# Side-chain substitutions in a minibinder against dihydrofolate reductase

A proline set in a β-strand, just after a pair of phenylalanines, was the most distinctive residue of the chosen site on dihydrofolate reductase. The designs directed at this site were 68-residue minibinders. No binding measurements entered this work; every structure and outcome was predicted.

Target sequence: MKMIAAVGRNYEIGRGNELPWRCPSELKLFRELTTNATVVMGRKTMESLKRPLPERHNVVLTRSSGFMPNGFYPATMDDVMQLDSPVWVIGGAQIYSLFLPHVEELWLSHMGVDVPDSDAHFPRQMMRNLGFFPVLTAHTQRVTEDEPGFQQIVYRRW

Starting design: RPDDRDFTDAFFAFFDVYIRYSIKNGGPLGSNSKFREELKDVARRFGIDDDFVEAFLEQVKNLDFRFR

Predicted structure:
Amino acid sequence: MKMIAAVGRNYEIGRGNELPWRCPSELKLFRELTTNATVVMGRKTMESLKRPLPERHNVVLTRSSGFMPNGFYPATMDDVMQLDSPVWVIGGAQIYSLFLPHVEELWLSHMGVDVPDSDAHFPRQMMRNLGFFPVLTAHTQRVTEDEPGFQQIVYRRW
Amino acid sequence: RPDDRDFTDAFFAFFDVYIRYSIKNGGPLGSNSKFREELKDVARRFGIDDDFVEAFLEQVKNLDFRFR
């Protein structure tokens, strides 16, 4: 099981119901990494999507047996833990906190932006308490006129 | 000491500086005097030895080497 997030300088992941930045290059990396995989998300993240992420099995962690839009599949925690690899946990904040103890590999894109009015953050204290340590720089992009710079770091627990 | 919460927090404070300079500069940072000064400022803030700065620089150099 792996986890992927993009974070601001203070581990910001959202503002309202949107990403606080626009970075097509980082979104391309996200798509390339998660295509042909299972993606696990919370209900709020599902509701922020206009449609299921293409070419991926879109799993939503929920206790509810209620209606699920076409192309989204409800799952319990036990169901998720039995999914075949590859599996990516894609958020949001509560889902990151719930799954972080179960993740072997954490991929963070550290965006070169501040979001002072952010209302959602990646659980950085839990990440540190669990002993996640950087093992690899997967990608580095300098800031440009069109996009923020970012550095994608792979973390593992040891 | 590396298992202390203060040292973990110091490490990630160093790493935040490293990321910021990597995004801005894009090249090797080992000889960047402003970068080194900021790392020394972090070490001073956490009350840790400047030798920890050199250990940190060696650690991040190894991260980048895997893509070459």

In the starting model, binder helix 1 ran across the site from target R128, past the proline (P134), to target F150. Helix 3 and the C-terminal loop lay along target residues F133 to A138. Each step made one substitution in the parent sequence, meaning the best design up to that point, and was judged against it.

## 1. R66K

R66, in the binder's C-terminal loop, formed a hydrogen bond to the backbone of target V135. According to the prediction, R66K made the binder no better or worse at holding the target, and it was not kept. Lysine only grazed target V135 and L136, and binder T8 lost contact with target R128. The arginine's hydrogen bond therefore appeared dispensable.

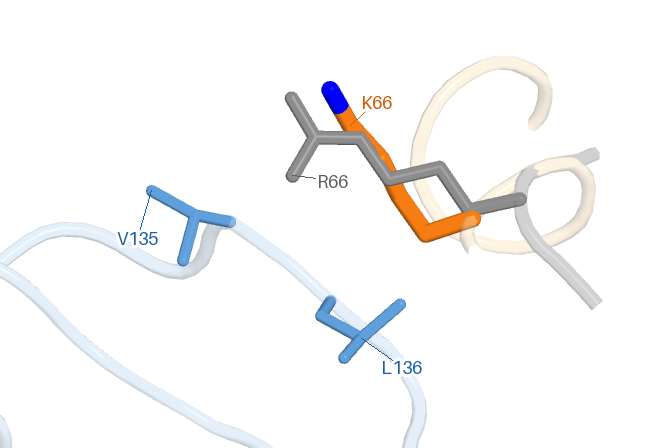
R66K near target V135 and L136, with the old side chain in gray, the new one in orange and target residues in blue. Throughout, dashed lines are the polar contacts of just the one model drawn; the text follows the consensus of the predictions, so the two can differ.

## 2. D64E

D64, in the same binder loop, made only glancing contact with target T137. The likely effect of D64E, as modelled, was that binding became neither stronger nor weaker, so the parent sequence stood. The longer acid remained just as peripheral. Elsewhere, binder Y18 settled against target Q151 and formed hydrogen bonds to it and to T137, without evident benefit.

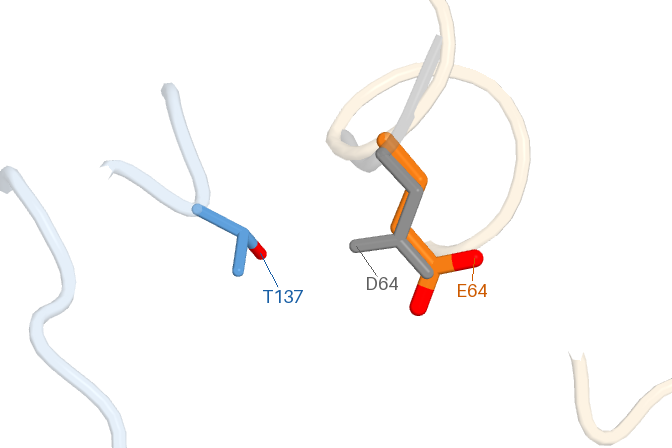
D64E beside target T137.

## 3. S22G

S22, in binder helix 1, brushed target T140, R142 and Q151. The predicted consequence of S22G was preserved binding, and serine was retained. Glycine stayed loosely near the same residues. Binder Y18 gained a hydrogen bond to target T137, the backbones of Y18 and I19 bonded to target Q151, and binder T8 left target R128. The serine side chain probably contributed little in this design.

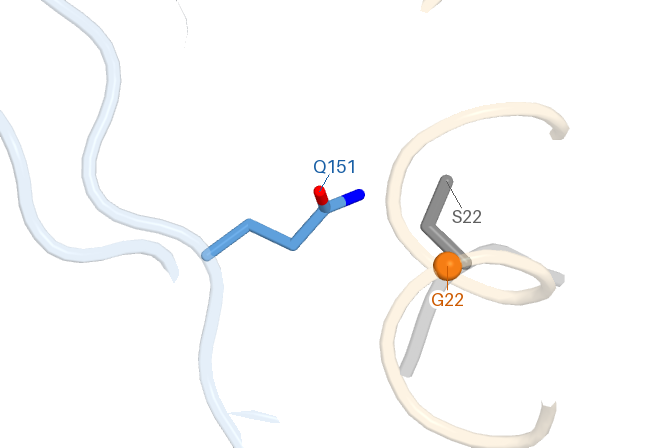
S22G beside target Q151.

## 4. F67Y

F67, the binder's penultimate residue, rested against target L136, T137 and A138. F67Y was computed to be neutral for binding and was not adopted. Tyrosine found no lasting hold on the target, while binder F12 picked up target F133 and binder F65 picked up target L136. Those contacts may have compensated, or the original ring may have mattered little.

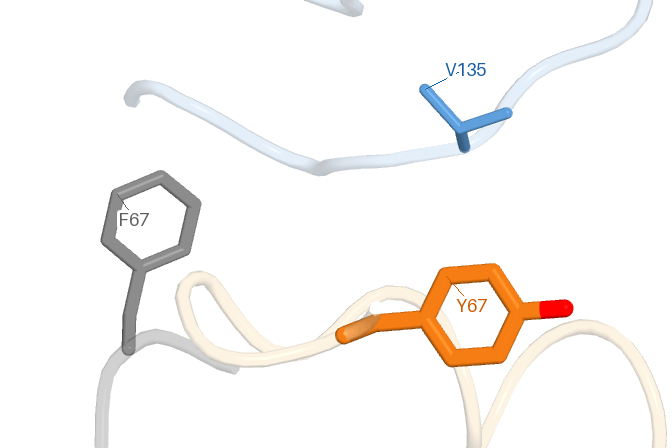
F67Y near target V135, with the old binder overlaid on the new pose.

## 5. F67D

Aspartate next replaced the binder phenylalanine that lay along target L136 to A138. For F67D, the model expected binding to hold, and the parent sequence was unchanged. The aspartate made no persistent contact, and nothing was gained elsewhere. This argued that the aromatic ring had been adding little.

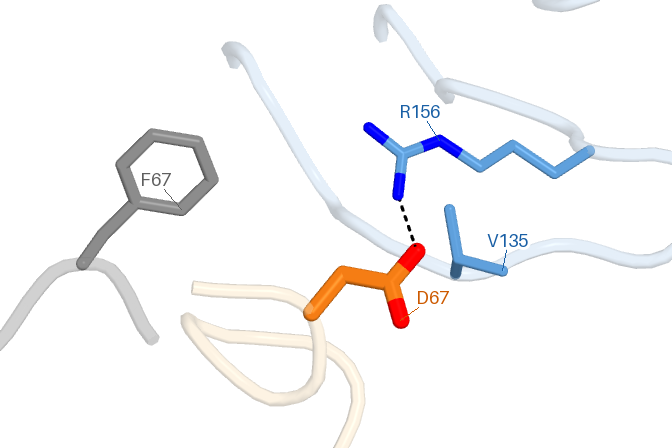
F67D near target V135 and R156, with the old binder overlaid on the new pose.

## 6. F67N

F67N put a short, neutral amide in place of the binder ring that touched target L136 to A138. The prediction left the binder neither better nor worse at holding the target, and phenylalanine stayed. Asparagine contacted target T137 and A138 and formed a hydrogen bond to the T137 backbone, while the backbone of binder N25 bonded to target R142. Exposed hydrogen bonds largely replace bonds to water, which may explain the lack of gain.

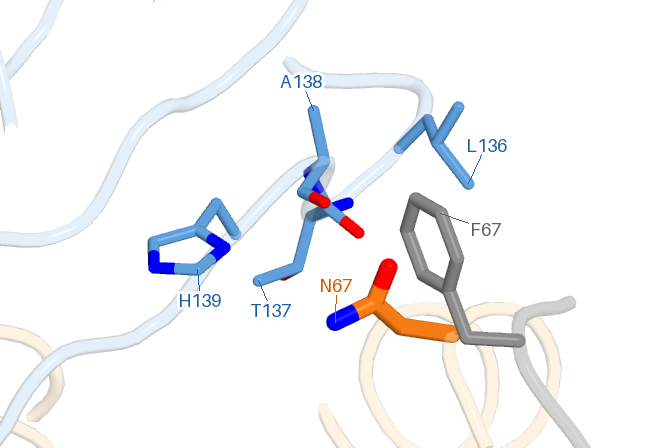
F67N alongside target L136, T137, A138 and H139.

## 7. F67Q

A longer amide was then substituted for binder F67, again removing the ring from target L136 to A138. The modelled effect of F67Q was binding that was neither stronger nor weaker, and it was set aside. Glutamine did not engage the target consistently, as might be expected near a mobile chain end.

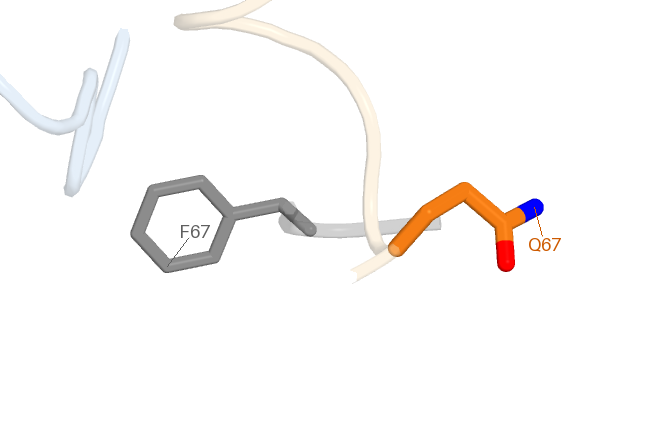
F67Q, with the old binder overlaid on the new pose and no target residue close enough to draw.

## 8. I23Q

I23, in binder helix 1, sat against target G149 and F150. The computed consequence of I23Q was greatly weakened binding, and the substitution was rejected. The complex could no longer be placed reliably, so no new contacts could be assigned. Glycine and phenylalanine offer a largely nonpolar surface, which plausibly suited a compact hydrocarbon side chain better than a flexible amide that prefers water.

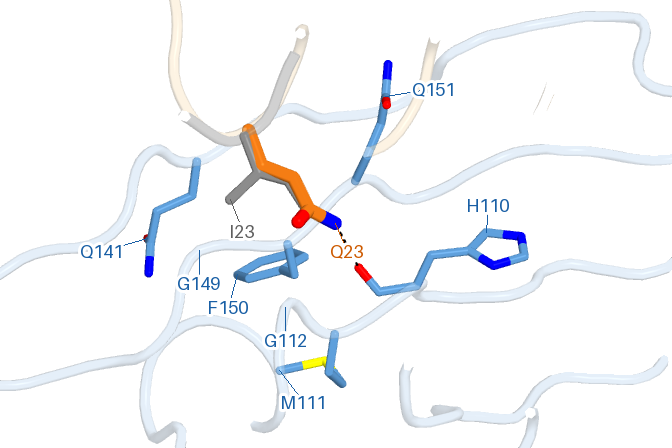
I23Q among target residues including H110, G149, F150 and Q151.

## 9. F67T

Threonine, small and β-branched, replaced binder F67 and its ring against target L136 to A138. F67T was predicted to be neutral for binding and was not carried forward. Threonine had no stable partner on the target. With aromatic, acidic, amide and hydroxyl replacements all tolerated, position 67 appeared to lie outside the essential interface.

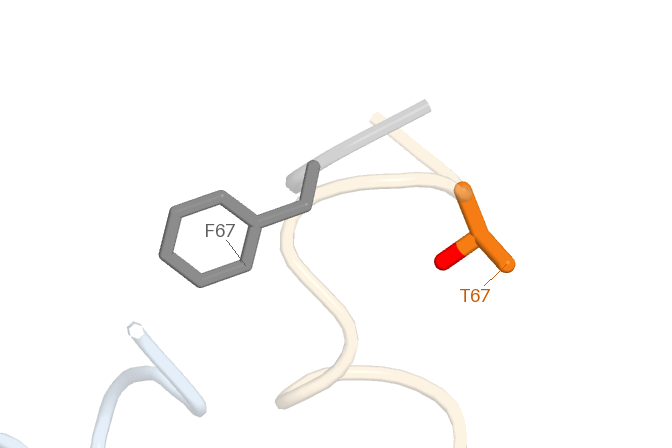
F67T, with the old binder overlaid on the new pose and no target residue within drawing range.

## 10. F11D

F11, in binder helix 1, lay against target F133 and P134. For F11D, the model expected binding to fall sharply, and phenylalanine was retained. No trustworthy arrangement of the complex emerged. Aromatic rings stack well against both phenylalanine and proline, so the substitution probably removed a hydrophobic anchor and put a charge where nothing could pair with it.

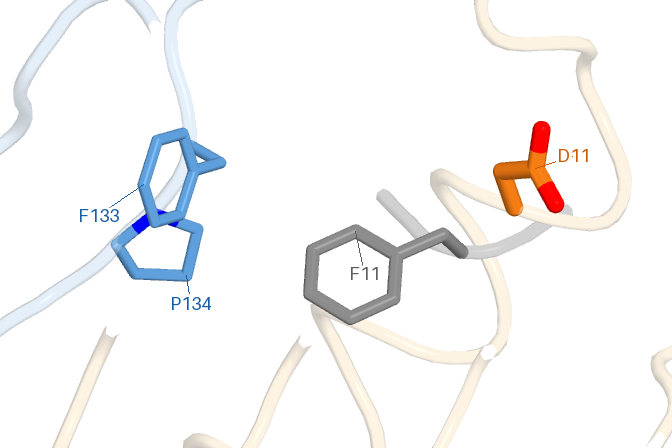
F11D beside target F133 and P134.

## 11. S31T

S31 lay in a binder loop and had no consistent contact with the target. According to the prediction, S31T made the binder better at holding the target, and the variant became the parent sequence.

Threonine also stayed clear of the target. Binder Y18 gained hydrogen bonds to target T137 and Q151 and rested against the latter, while binder F15 lost target Y155. The same Y18 contacts had appeared with D64E to no advantage, so they did not readily explain the gain. An indirect effect on the loop's shape was possible.

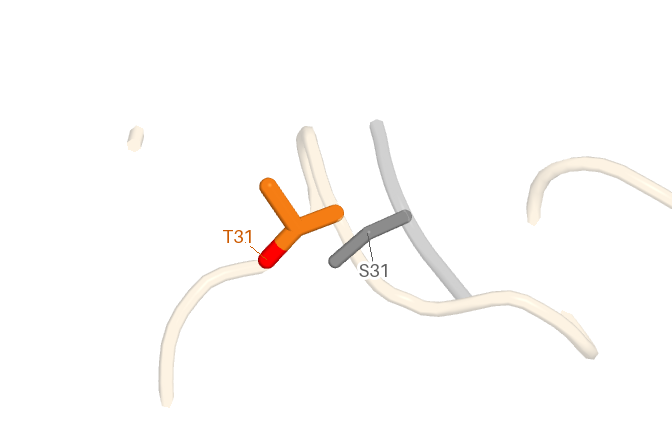
S31T, with no target residue near enough to be drawn.

## 12. I19L

I19, in binder helix 1, contacted target H110. The likely effect of I19L, as computed, was weaker binding, and isoleucine was kept. Leucine reached target Q151 and I153 as well as H110, so a wider spread of contacts did not account for the result. The two side chains are isomers, and moving the branch one carbon outward may have spoiled the fit.

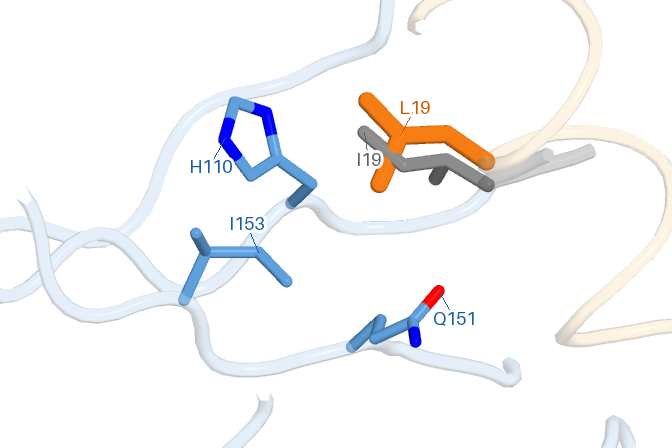
I19L against target H110, Q151 and I153.

## 13. F15L

In the parent sequence, F15 of binder helix 1 touched target P134 and I153. The predicted consequence of F15L was strengthened binding, and it was carried forward alongside S31T. Leucine kept P134 and exchanged I153 for target Y155, while binder I19 took up the contact with I153. The smaller side chain remained hydrophobic and may have let the helix sit more snugly on the target's strands.

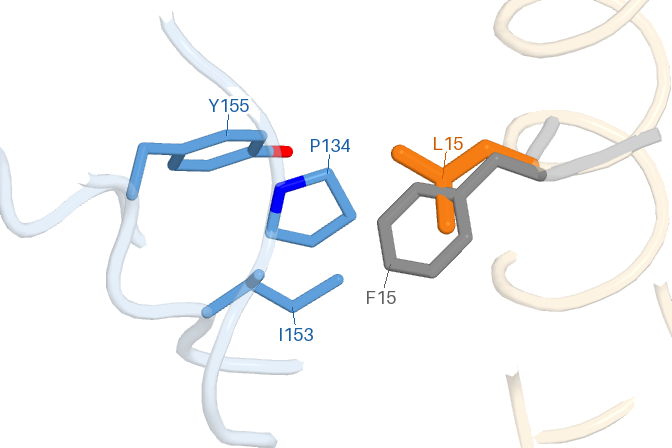
F15L against target P134, I153 and Y155.

## 14. I23F

Binder I23 still lay against target G149 and F150, and its backbone now formed a hydrogen bond with that of target V143. I23F was predicted to be strongly unfavorable for binding and was discarded.

Phenylalanine retained G149 and F150 and reached target G112, but the backbone bond was lost. Binder R66 gained target T140, and binder L63 lost target T137. The ring was probably too bulky to allow a close approach of the backbones. Taken with I23Q, this suggested that both size and polarity mattered here.

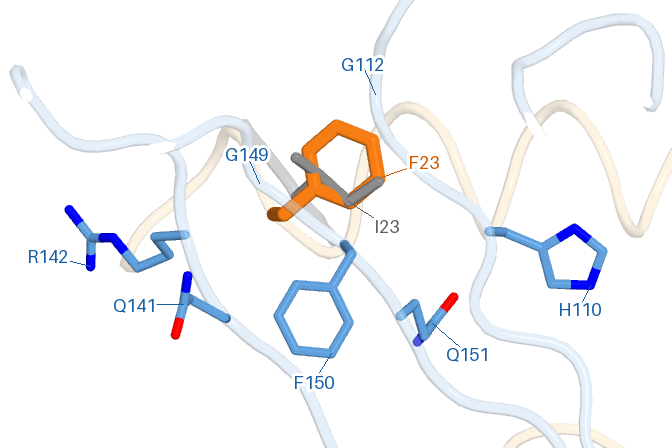
I23F among target residues including G112, G149 and F150.

## 15. I23V

I23V shortened the binder side chain facing target G149 and F150, next to the backbone bond with target V143. The model expected binding to hold, and isoleucine remained in the parent sequence. Valine preserved these interactions and also touched target Q151. Binder R20 met target R9, while binder L63 lost target V135. Valine shares isoleucine's compact, nonpolar, β-branched form, which glutamine and phenylalanine lack, and this probably explained why it was tolerated.

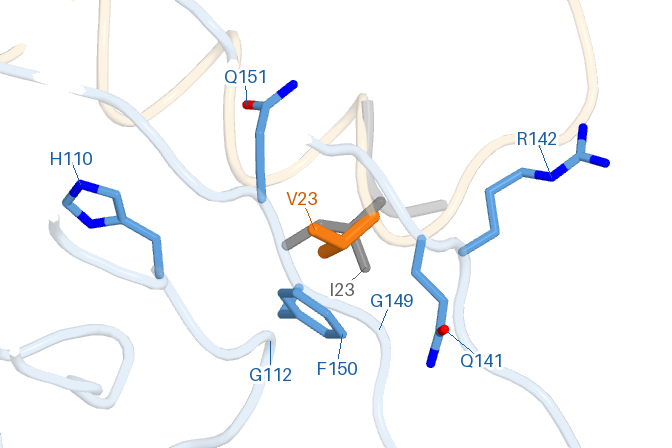
I23V among target residues including G149, F150 and Q151.

## 16. L63I

L63, in binder helix 3, lay along target P134, V135, L136 and T137, with a backbone-to-backbone hydrogen bond to T137. In the prediction, L63I made the binder better at holding the target, and it joined S31T and F15L in the parent sequence.

Isoleucine kept the backbone bond and the contacts from P134 to L136, although it no longer rested on T137. Binder Q59 gained a hydrogen bond to the backbone of target P134. Branching closer to the main chain may have seated this end of the helix better against the strand.

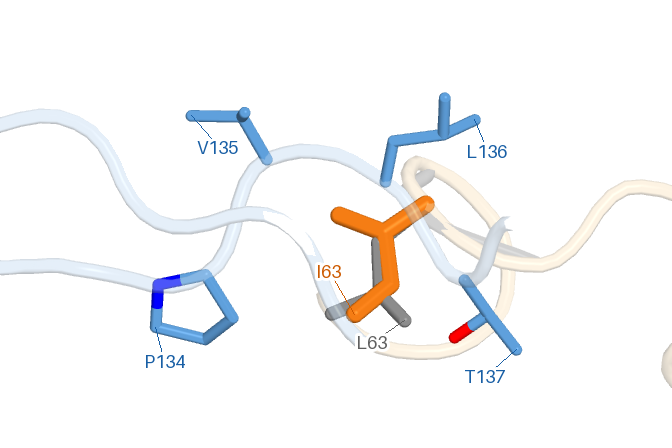
L63I along target P134, V135, L136 and T137.

## 17. F12W

F12, in binder helix 1, leaned on target M127 and R128, both in a helix. The modelled effect of F12W was that binding grew neither stronger nor weaker, and it was not adopted. Tryptophan kept both partners and extended to target Y155, but binder Q59 lost its bond to target P134. There appeared to be room for a larger ring, though no net reward for one.

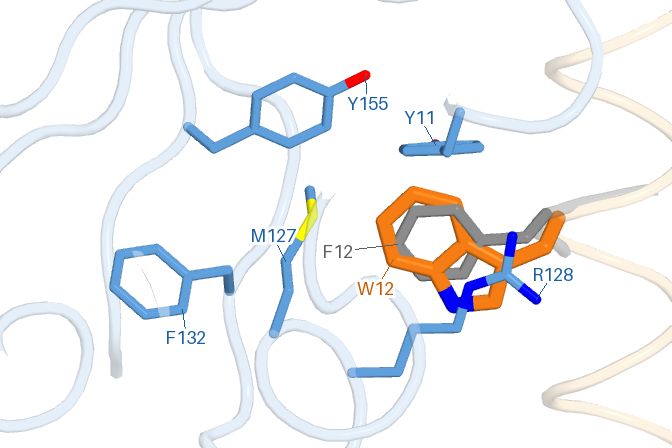
F12W among target residues including M127, R128 and Y155.

## 18. T8D

T8, early in binder helix 1, touched target R128. The computed consequence of T8D was preserved binding, and threonine was retained. Although aspartate can pair with arginine, it formed no lasting contact, and binder F12 lost target M127. Position 8 probably lay at the solvent-exposed rim, where a nearby opposite charge does not guarantee a salt bridge.

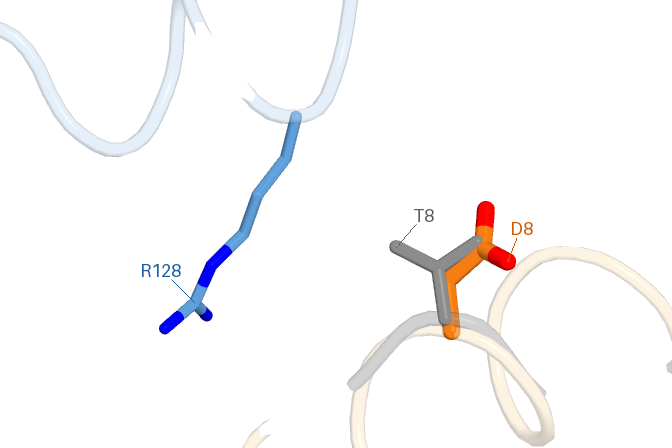
T8D near target R128.

## 19. Q59I

Q59, in binder helix 3, contacted target F133 and formed a hydrogen bond to the backbone of target P134. Q59I was predicted to be neutral for binding and was not kept. Isoleucine maintained the F133 contact but could not supply the hydrogen bond. Either its nonpolar surface compensated or the bond was worth little, as F12W had also hinted.

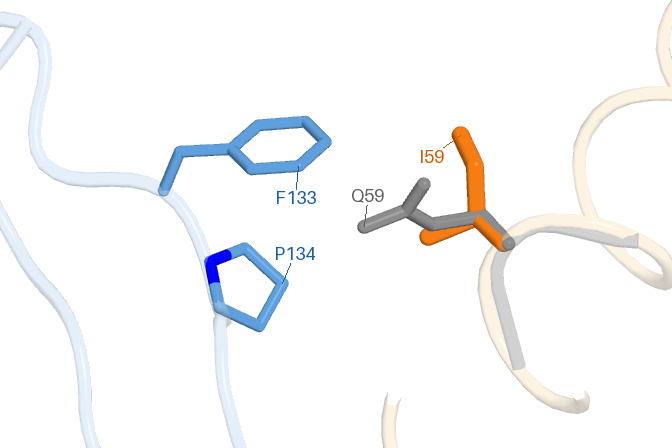
Q59I beside target F133 and P134.

## Final design and preferences of the target

The best design overall carried S31T, F15L and L63I. It was predicted to bind far better than the starting design, and its interface was modelled with confidence.

Final design: RPDDRDFTDAFFAFLDVYIRYSIKNGGPLGTNSKFREELKDVARRFGIDDDFVEAFLEQVKNIDFRFR

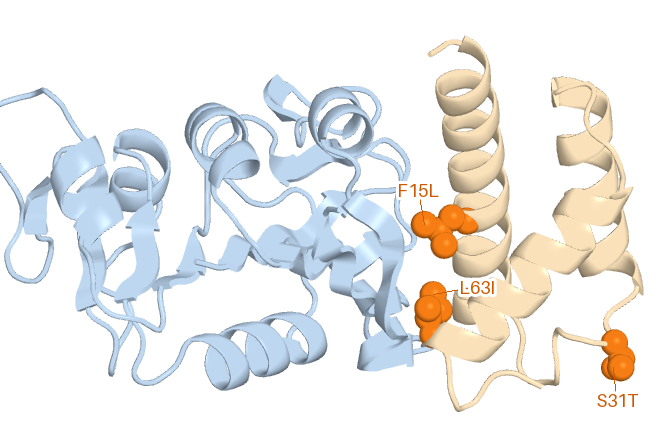
The final complex, with the target in pale blue, the binder in pale orange and side chains that differ from the start as orange spheres.

The predictions favored a hydrophobic face on binder helix 1, with shapes closely matched to the target. This face comprised phenylalanine at position 11 against target F133 and P134, leucine rather than phenylalanine at 15 against target P134 and Y155, and isoleucine rather than leucine at 19 against target H110 and I153. Position 23 called for isoleucine or valine against target G149 and F150, with its backbone bonded to target V143. Either phenylalanine or tryptophan served at position 12, beside target M127 and R128.

On binder helix 3, the predictions favored isoleucine over leucine at position 63, along target P134 to L136, and accepted glutamine or isoleucine at 59. Threonine was preferred at loop position 31, for reasons the contacts left unclear. Binder Y18 and S22 supplied hydrogen bonds to target Q151 in the final model, but their value was not established. Binder positions 8, 22, 64, 66 and 67 tolerated every replacement tried.

The changes the predictions most strongly advised against were an acidic side chain at binder position 11 and a polar or bulky one at position 23. Extra contacts at the rim brought no expected gain, whereas the choice among similar nonpolar side chains at the center did.